The target was Enhancer of yellow 2 transcription factor from Drosophila persimilis.

Target sequence: MTIFNAVDKFTMMSGDRVKIKDLLSSRLTECGWRDEVRLLCRSILQEKGAISSFTVEQLVTEVTPRARSLVPDAVKKELLIKIRTIFDENEDDDIDPEDA

Starting minibinder sequence: MTKEEIKESAKKIQKTFGEAIAEALEGLANGEDEEEVAERIINAFIDGGEIGRVVAEVLLEELEEEQ

Predicted starting complex, target first:
Amino acid sequence: MTIFNAVDKFTMMSGDRVKIKDLLSSRLTECGWRDEVRLLCRSILQEKGAISSFTVEQLVTEVTPRARSLVPDAVKKELLIKIRTIFDENEDDDIDPEDA
Amino acid sequence: MTKEEIKESAKKIQKTFGEAIAEALEGLANGEDEEEVAERIINAFIDGGEIGRVVAEVLLEELEEEQ
Repeated sequence: MTIFNAVDKFTMMSGDRVKIKDLLSSRLTECGWRDEVRLLCRSILQEKGAISSFTVEQLVTEVTPRARSLVPDAVKKELLIKIRTIFDENEDDDIDPEDA
Repeated sequence: MTKEEIKESAKKIQKTFGEAIAEALEGLANGEDEEEVAERIINAFIDGGEIGRVVAEVLLEELEEEQ
């Protein structure tokens, strides 16, 4: 087992997490998803009339189904492309039938 | 809820999201389907990472308005 393999795996899990987080944060903000979720949260709080009616977890639970539906397909496609790229970089050693 | 409680809940949720991404990426390396992994990552990001931050911001803003 070589240090190269351990570093490669660590980079995939650690650095790729940051890249995926940054991608999602940027794209969801740019498309207006974050602003829509903020409005949804305020609407729910206004309906209930008081912030003391909610914990963070309760509001998250209330908002989550609608927030998921607000994610544009384009963001999902970009994430799939990003995941594909990450996976291809780690499989670029060509597990090709010719090599078997 | 107090301001400190809101901030602590948001930090805990955000930390959990990073672990969920790592687990999802390990699943991909173990042969899980790309679309399922992507959905899990998006749901984890929404459920804990970004939604926790957005919710905390809104709650803090509302708390300040009630002061």

No experimental measurements were used; all structures and binding effects were computational predictions.

In the first design, A22W+I46F+D47R was predicted to disfavor binding, and the starting binder remained the parent. No reliable complex could be modelled. In the parent, A22 had no stable contact, I46 lay against target W33, A67, R68 and V71, and D47 formed a salt bridge with R68. Crowding by phenylalanine or repulsion between arginines may have disturbed this part of binder helix 2.

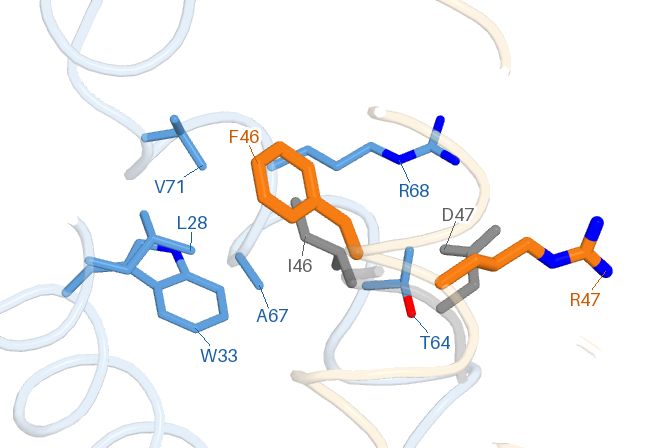
I46F+D47R near target W33, A67, R68 and V71, with old side chains gray, new ones orange and target residues blue. Here and below, any dashes link polar atoms that lie close in one sampled model; the text goes by what most predictions agree on, which may be fewer bonds.

With G18A+L25K+R40K+V54T, predicted recognition continued essentially unaltered, and the parent was kept. In binder helix 1, A18 rested on target R17, while K25 traded target I20 for M13, F87 and a salt bridge with D16. Binder position 40 stayed unengaged, and T54 lost target R34. Gains and losses may have balanced.

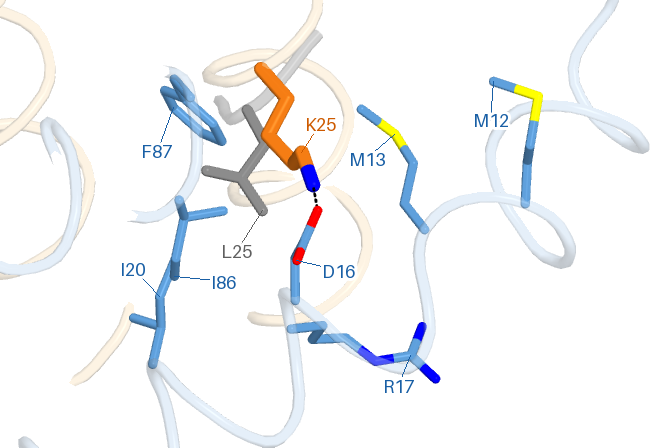
L25K beside target M13, D16, I20 and F87.

Once I21Q+E57Q+V58E was introduced, the design became a weaker predicted binder and was discarded. Its placement on the target was uncertain. The parent's I21 had contacted target R17 and I20, its V58 target R38 and C41, and its E57 had paired with target R34 and R38. Making hydrophobic contacts polar while removing a complementary charge was a plausible cause.

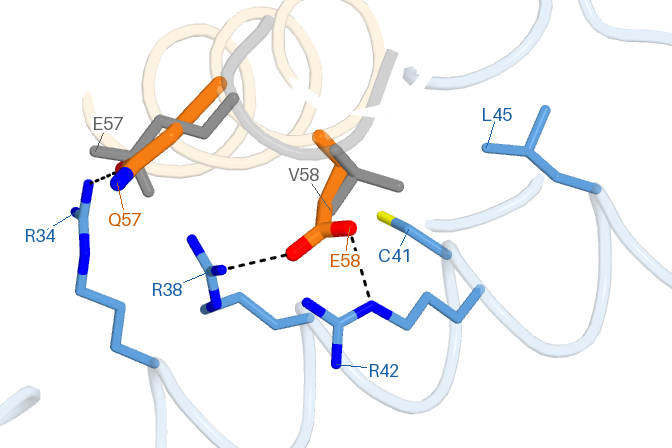
E57Q+V58E near target R34, R38 and C41.

Introducing F17Y+E57W lowered the predicted affinity, and neither mutation was retained. Binder Y17 added a hydrogen bond to target K21, whereas W57 lay against target R38 without the former salt bridges to R34 and R38. The lost charge pairing may have contributed in this combination, but neither mutation was tested alone.

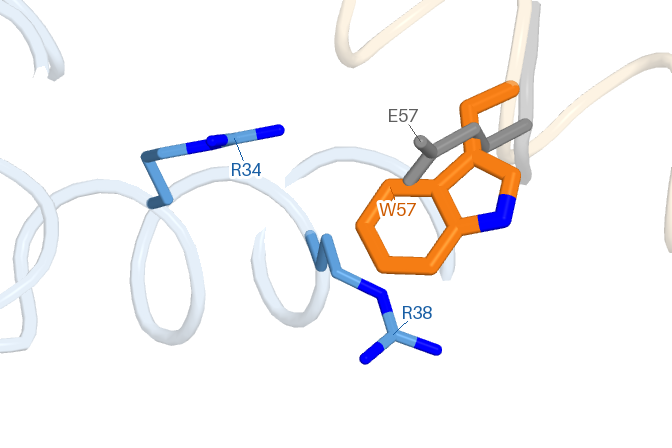
E57W beside target R34 and R38.

The binder with L25I+R53Y was a predicted hit comparable to the parent, which stayed in place. Binder I25 only grazed target I20, while Y53 lay against target R34 and removed a positive charge near K21 and R34. Any relief of repulsion brought no evident net benefit.

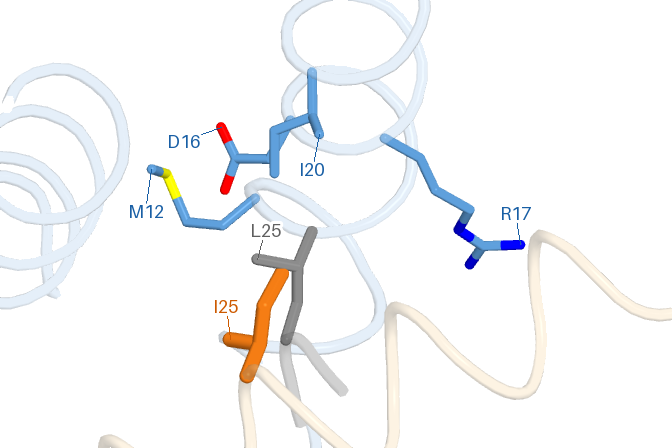
L25I near target D16, R17 and I20.

I21V+L28I+I42L+D47H had a neutral influence on modelled binding and was not adopted. Binder V21 lost target I20, I28 preserved contact with target I83 and F87, and L42 shifted from target K76 and L79 to V71. H47 gave up the salt bridge to target R68, suggesting that this pair was dispensable here.

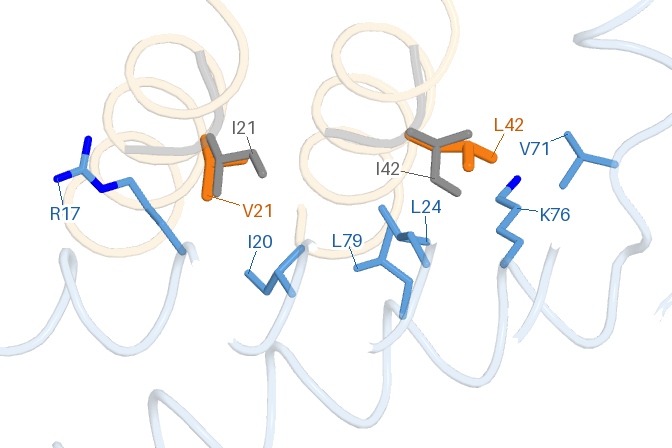
I21V+I42L with target R17, I20, V71, K76 and L79.

When I21L+F45S+E57W+L63T was made, computed recognition remained about the same, and the parent stood. Binder L21 kept only target R17, S45 kept only target L24, and W57 and T63 merely brushed target R38 and I51, respectively. Helix 1 of the binder found new contacts with target F10, T11 and V56, but these did not clearly explain why so many losses were tolerated.

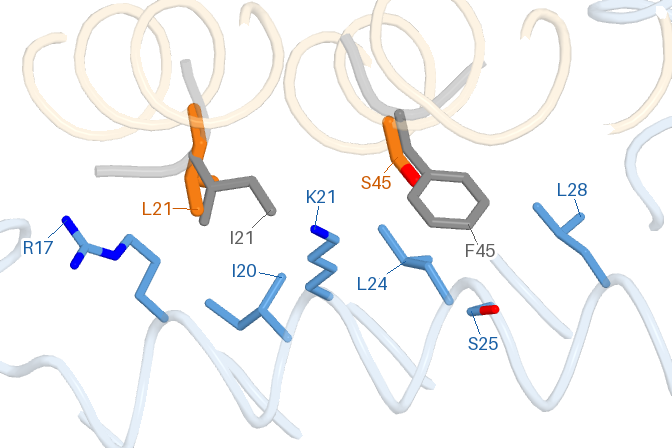
I21L+F45S with target R17, I20, L24, S25 and L28.

Once I46L+D47E was introduced, the design became a slightly tighter predicted binder and the new parent. Binder L46 retained target W33 and R68 but left A67 and V71. E47 preserved the salt bridge to target R68 and also reached T64, perhaps because glutamate carries the same charge on a longer side chain. Elsewhere in helix 2, binder E39 paired with target K76.

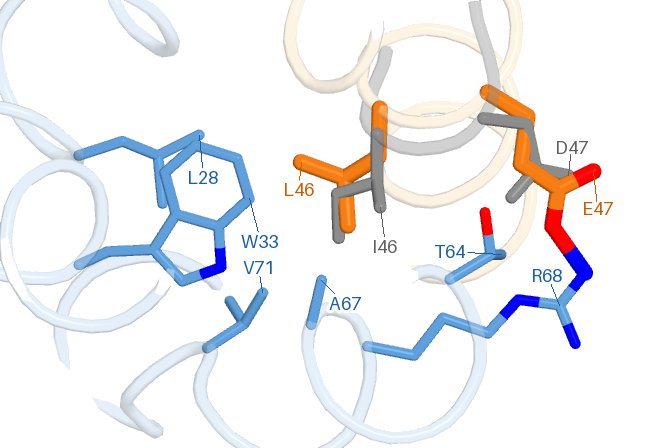
I46L+D47E near target W33, T64 and R68.

Introducing A29P+E47N+E61K kept the expected affinity near that of the parent, which was retained. Binder P29 touched target F10 as alanine had. N47 replaced the salt bridge to target R68 with a hydrogen bond, and K61 lost those to target R38 and R42. The contacts did not explain why this charge reversal was tolerated.

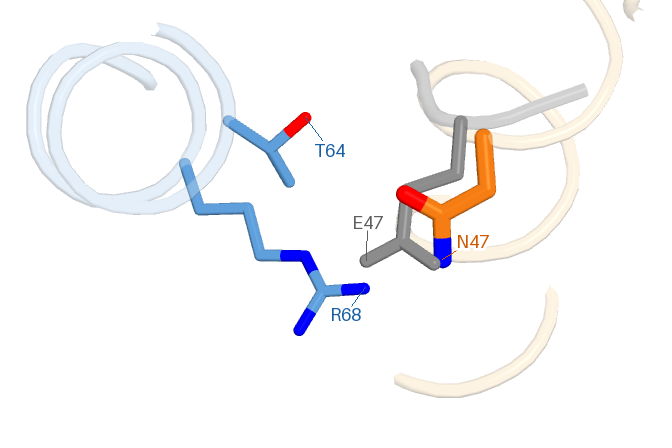
E47N beside target T64 and R68.

The binder with K7R+G52P+V55A was a slightly stronger predicted hit and became the parent. Its position 7 remained without a stable contact. Near the start of binder helix 3, P52 settled against target V60, which glycine had only grazed, while the smaller A55 kept target L59 but released V56 and V60. Proline is often accommodated in a helix's first turn and may have added both rigidity and packing, although its effect was not isolated.

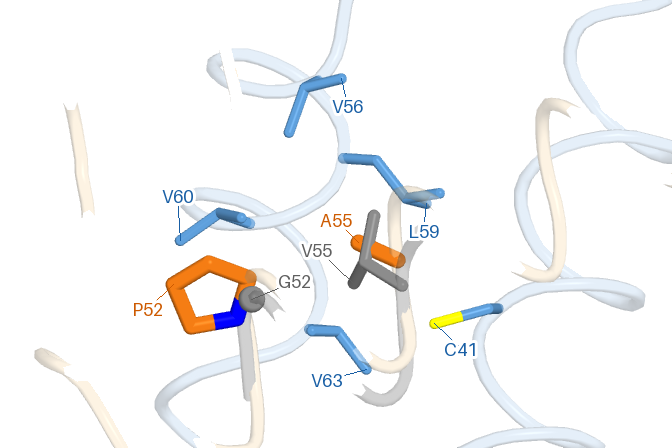
G52P+V55A near target V56, L59 and V60.

With E34I+I42L+F45Y+R53E, predicted recognition was largely unchanged, and the mutations were dropped. Binder I34 exchanged a salt bridge to target R84 for broader packing that included L80 and I83, while L42 lost target L79. Y45 added a hydrogen bond to the backbone of target S25, and E53 paired with target R34. These polar gains may only have offset the losses.

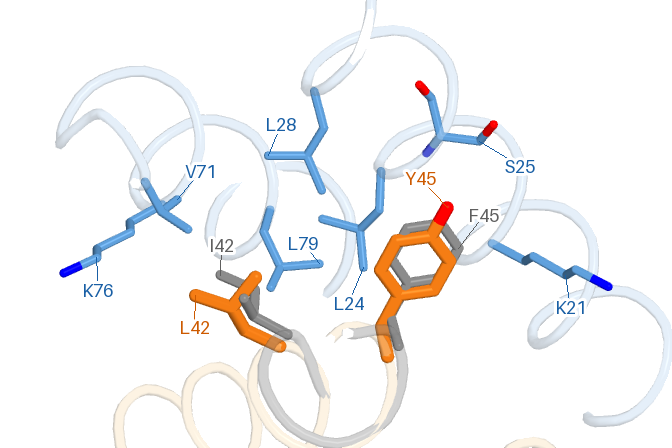
I42L+F45Y with target L24, S25, V71, K76 and L79.

Once G18E+L25F+V58L was introduced, the design was predicted to bind neither more tightly nor more weakly, so the parent remained. Binder E18 found no stable partner, F25 contacted target F10 and I20 instead of M13, and L58 exchanged target R38 for L45. The larger hydrophobic side chains appeared to redistribute packing without improving it.

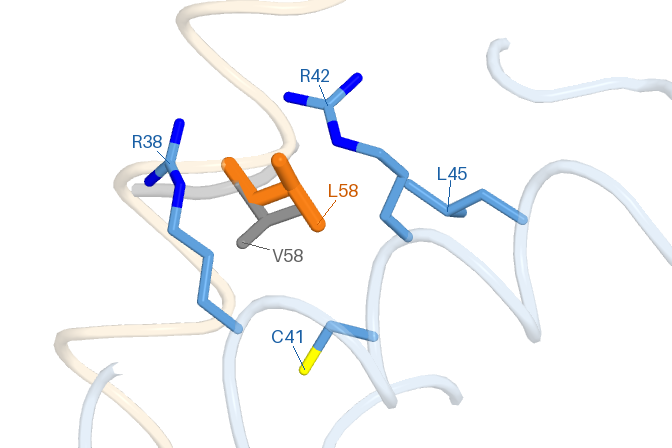
V58L among target R38, C41, R42 and L45.

Introducing I6F+F45Q+I51Y lowered the computed affinity, and the design was set aside. Binder F6 still lay on target V56, Q45 lost target S25 and L28, and Y51 added target V63. Nearby, binder L46 and E47 lost their packing against target R68 and T64, respectively. Because a design lacking the ring at position 45 had been tolerated earlier, crowding by Y51 was a plausible, unproven contributor.

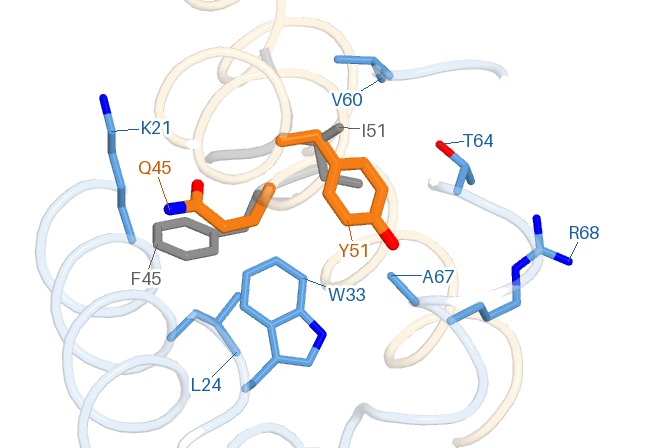
F45Q+I51Y with target K21, L24, W33, V60 and T64.

A10I+L28W+E66F had a neutral influence on predicted binding and was not carried forward. Binder W28 extended from target F87 to I83 and R84, but I10 only skimmed the target and F66 made no lasting contact. Lost salt bridges from binder E39 and E57 to target K76 and R38 may have cancelled the added packing.

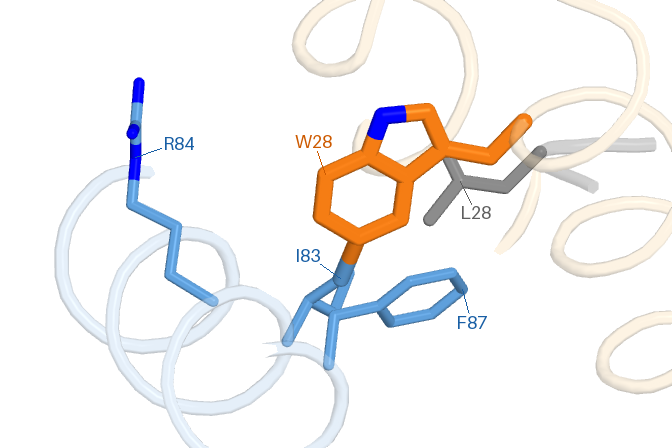
L28W beside target I83, R84 and F87.

When G18P+I21L+A29K+V54I was made, predicted recognition improved, and all four mutations were kept. In binder helix 1, P18 still grazed target R17, L21 retained target R17 and I20, and K29 remained unengaged. In helix 3, I54 added target W33 and R34 to V37 and R38. Its extra carbon may have filled this surface more fully, although the other mutations could have contributed.

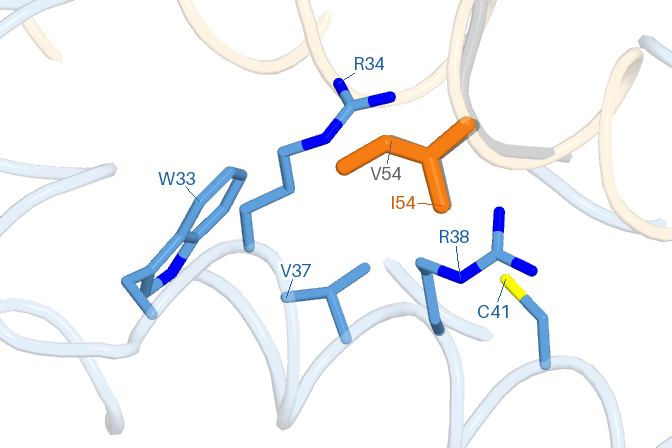
V54I among target W33, R34, V37 and R38.

This last design was the best overall, carrying K7R+G18P+I21L+A29K+I46L+D47E+G52P+V54I+V55A. It was predicted to bind far better than the starting binder, with moderate confidence in the modelled interface.

Final sequence: MTKEEIRESAKKIQKTFPEALAEALEGLKNGEDEEEVAERIINAFLEGGEIPRIAAEVLLEELEEEQ

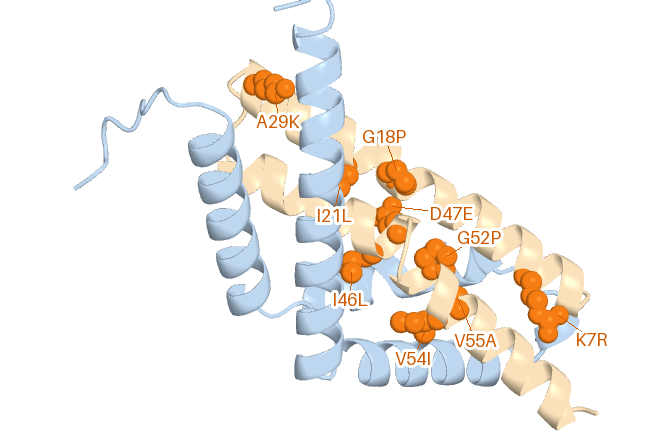
The final complex, with the target pale blue, the binder pale orange and side chains differing from the start as orange spheres.

Taken together, the predictions favored a hydrophobic face on binder helices 2 and 3, bordered by acidic residues. Aliphatic L46, I51 and I54 surrounded target W33, while compact P52 and A55 met target V60 and L59. Binder I41 and I42 covered target L79, F45 lay across target K21, L24, S25 and L28, and L21 and V58 supplied nonpolar contacts to target I20 and C41. Around this face, binder E34, E39 and E47 paired with target R84, K76 and R68, and glutamates at binder positions 50, 57, 61, 62 and 65 matched the target's row of R34, R38 and R42.

The favored designs mostly made modest changes in shape at the interface while preserving these charges, although individual salt bridges could be lost without evident cost. Added aromatic bulk brought no net predicted gain. The changes to avoid, each implicated only in combination, were aromatic residues at binder positions 46 and 51, a positive charge at 47 facing target R68, and polar replacements at 21 and 58 together with loss of the acid at 57.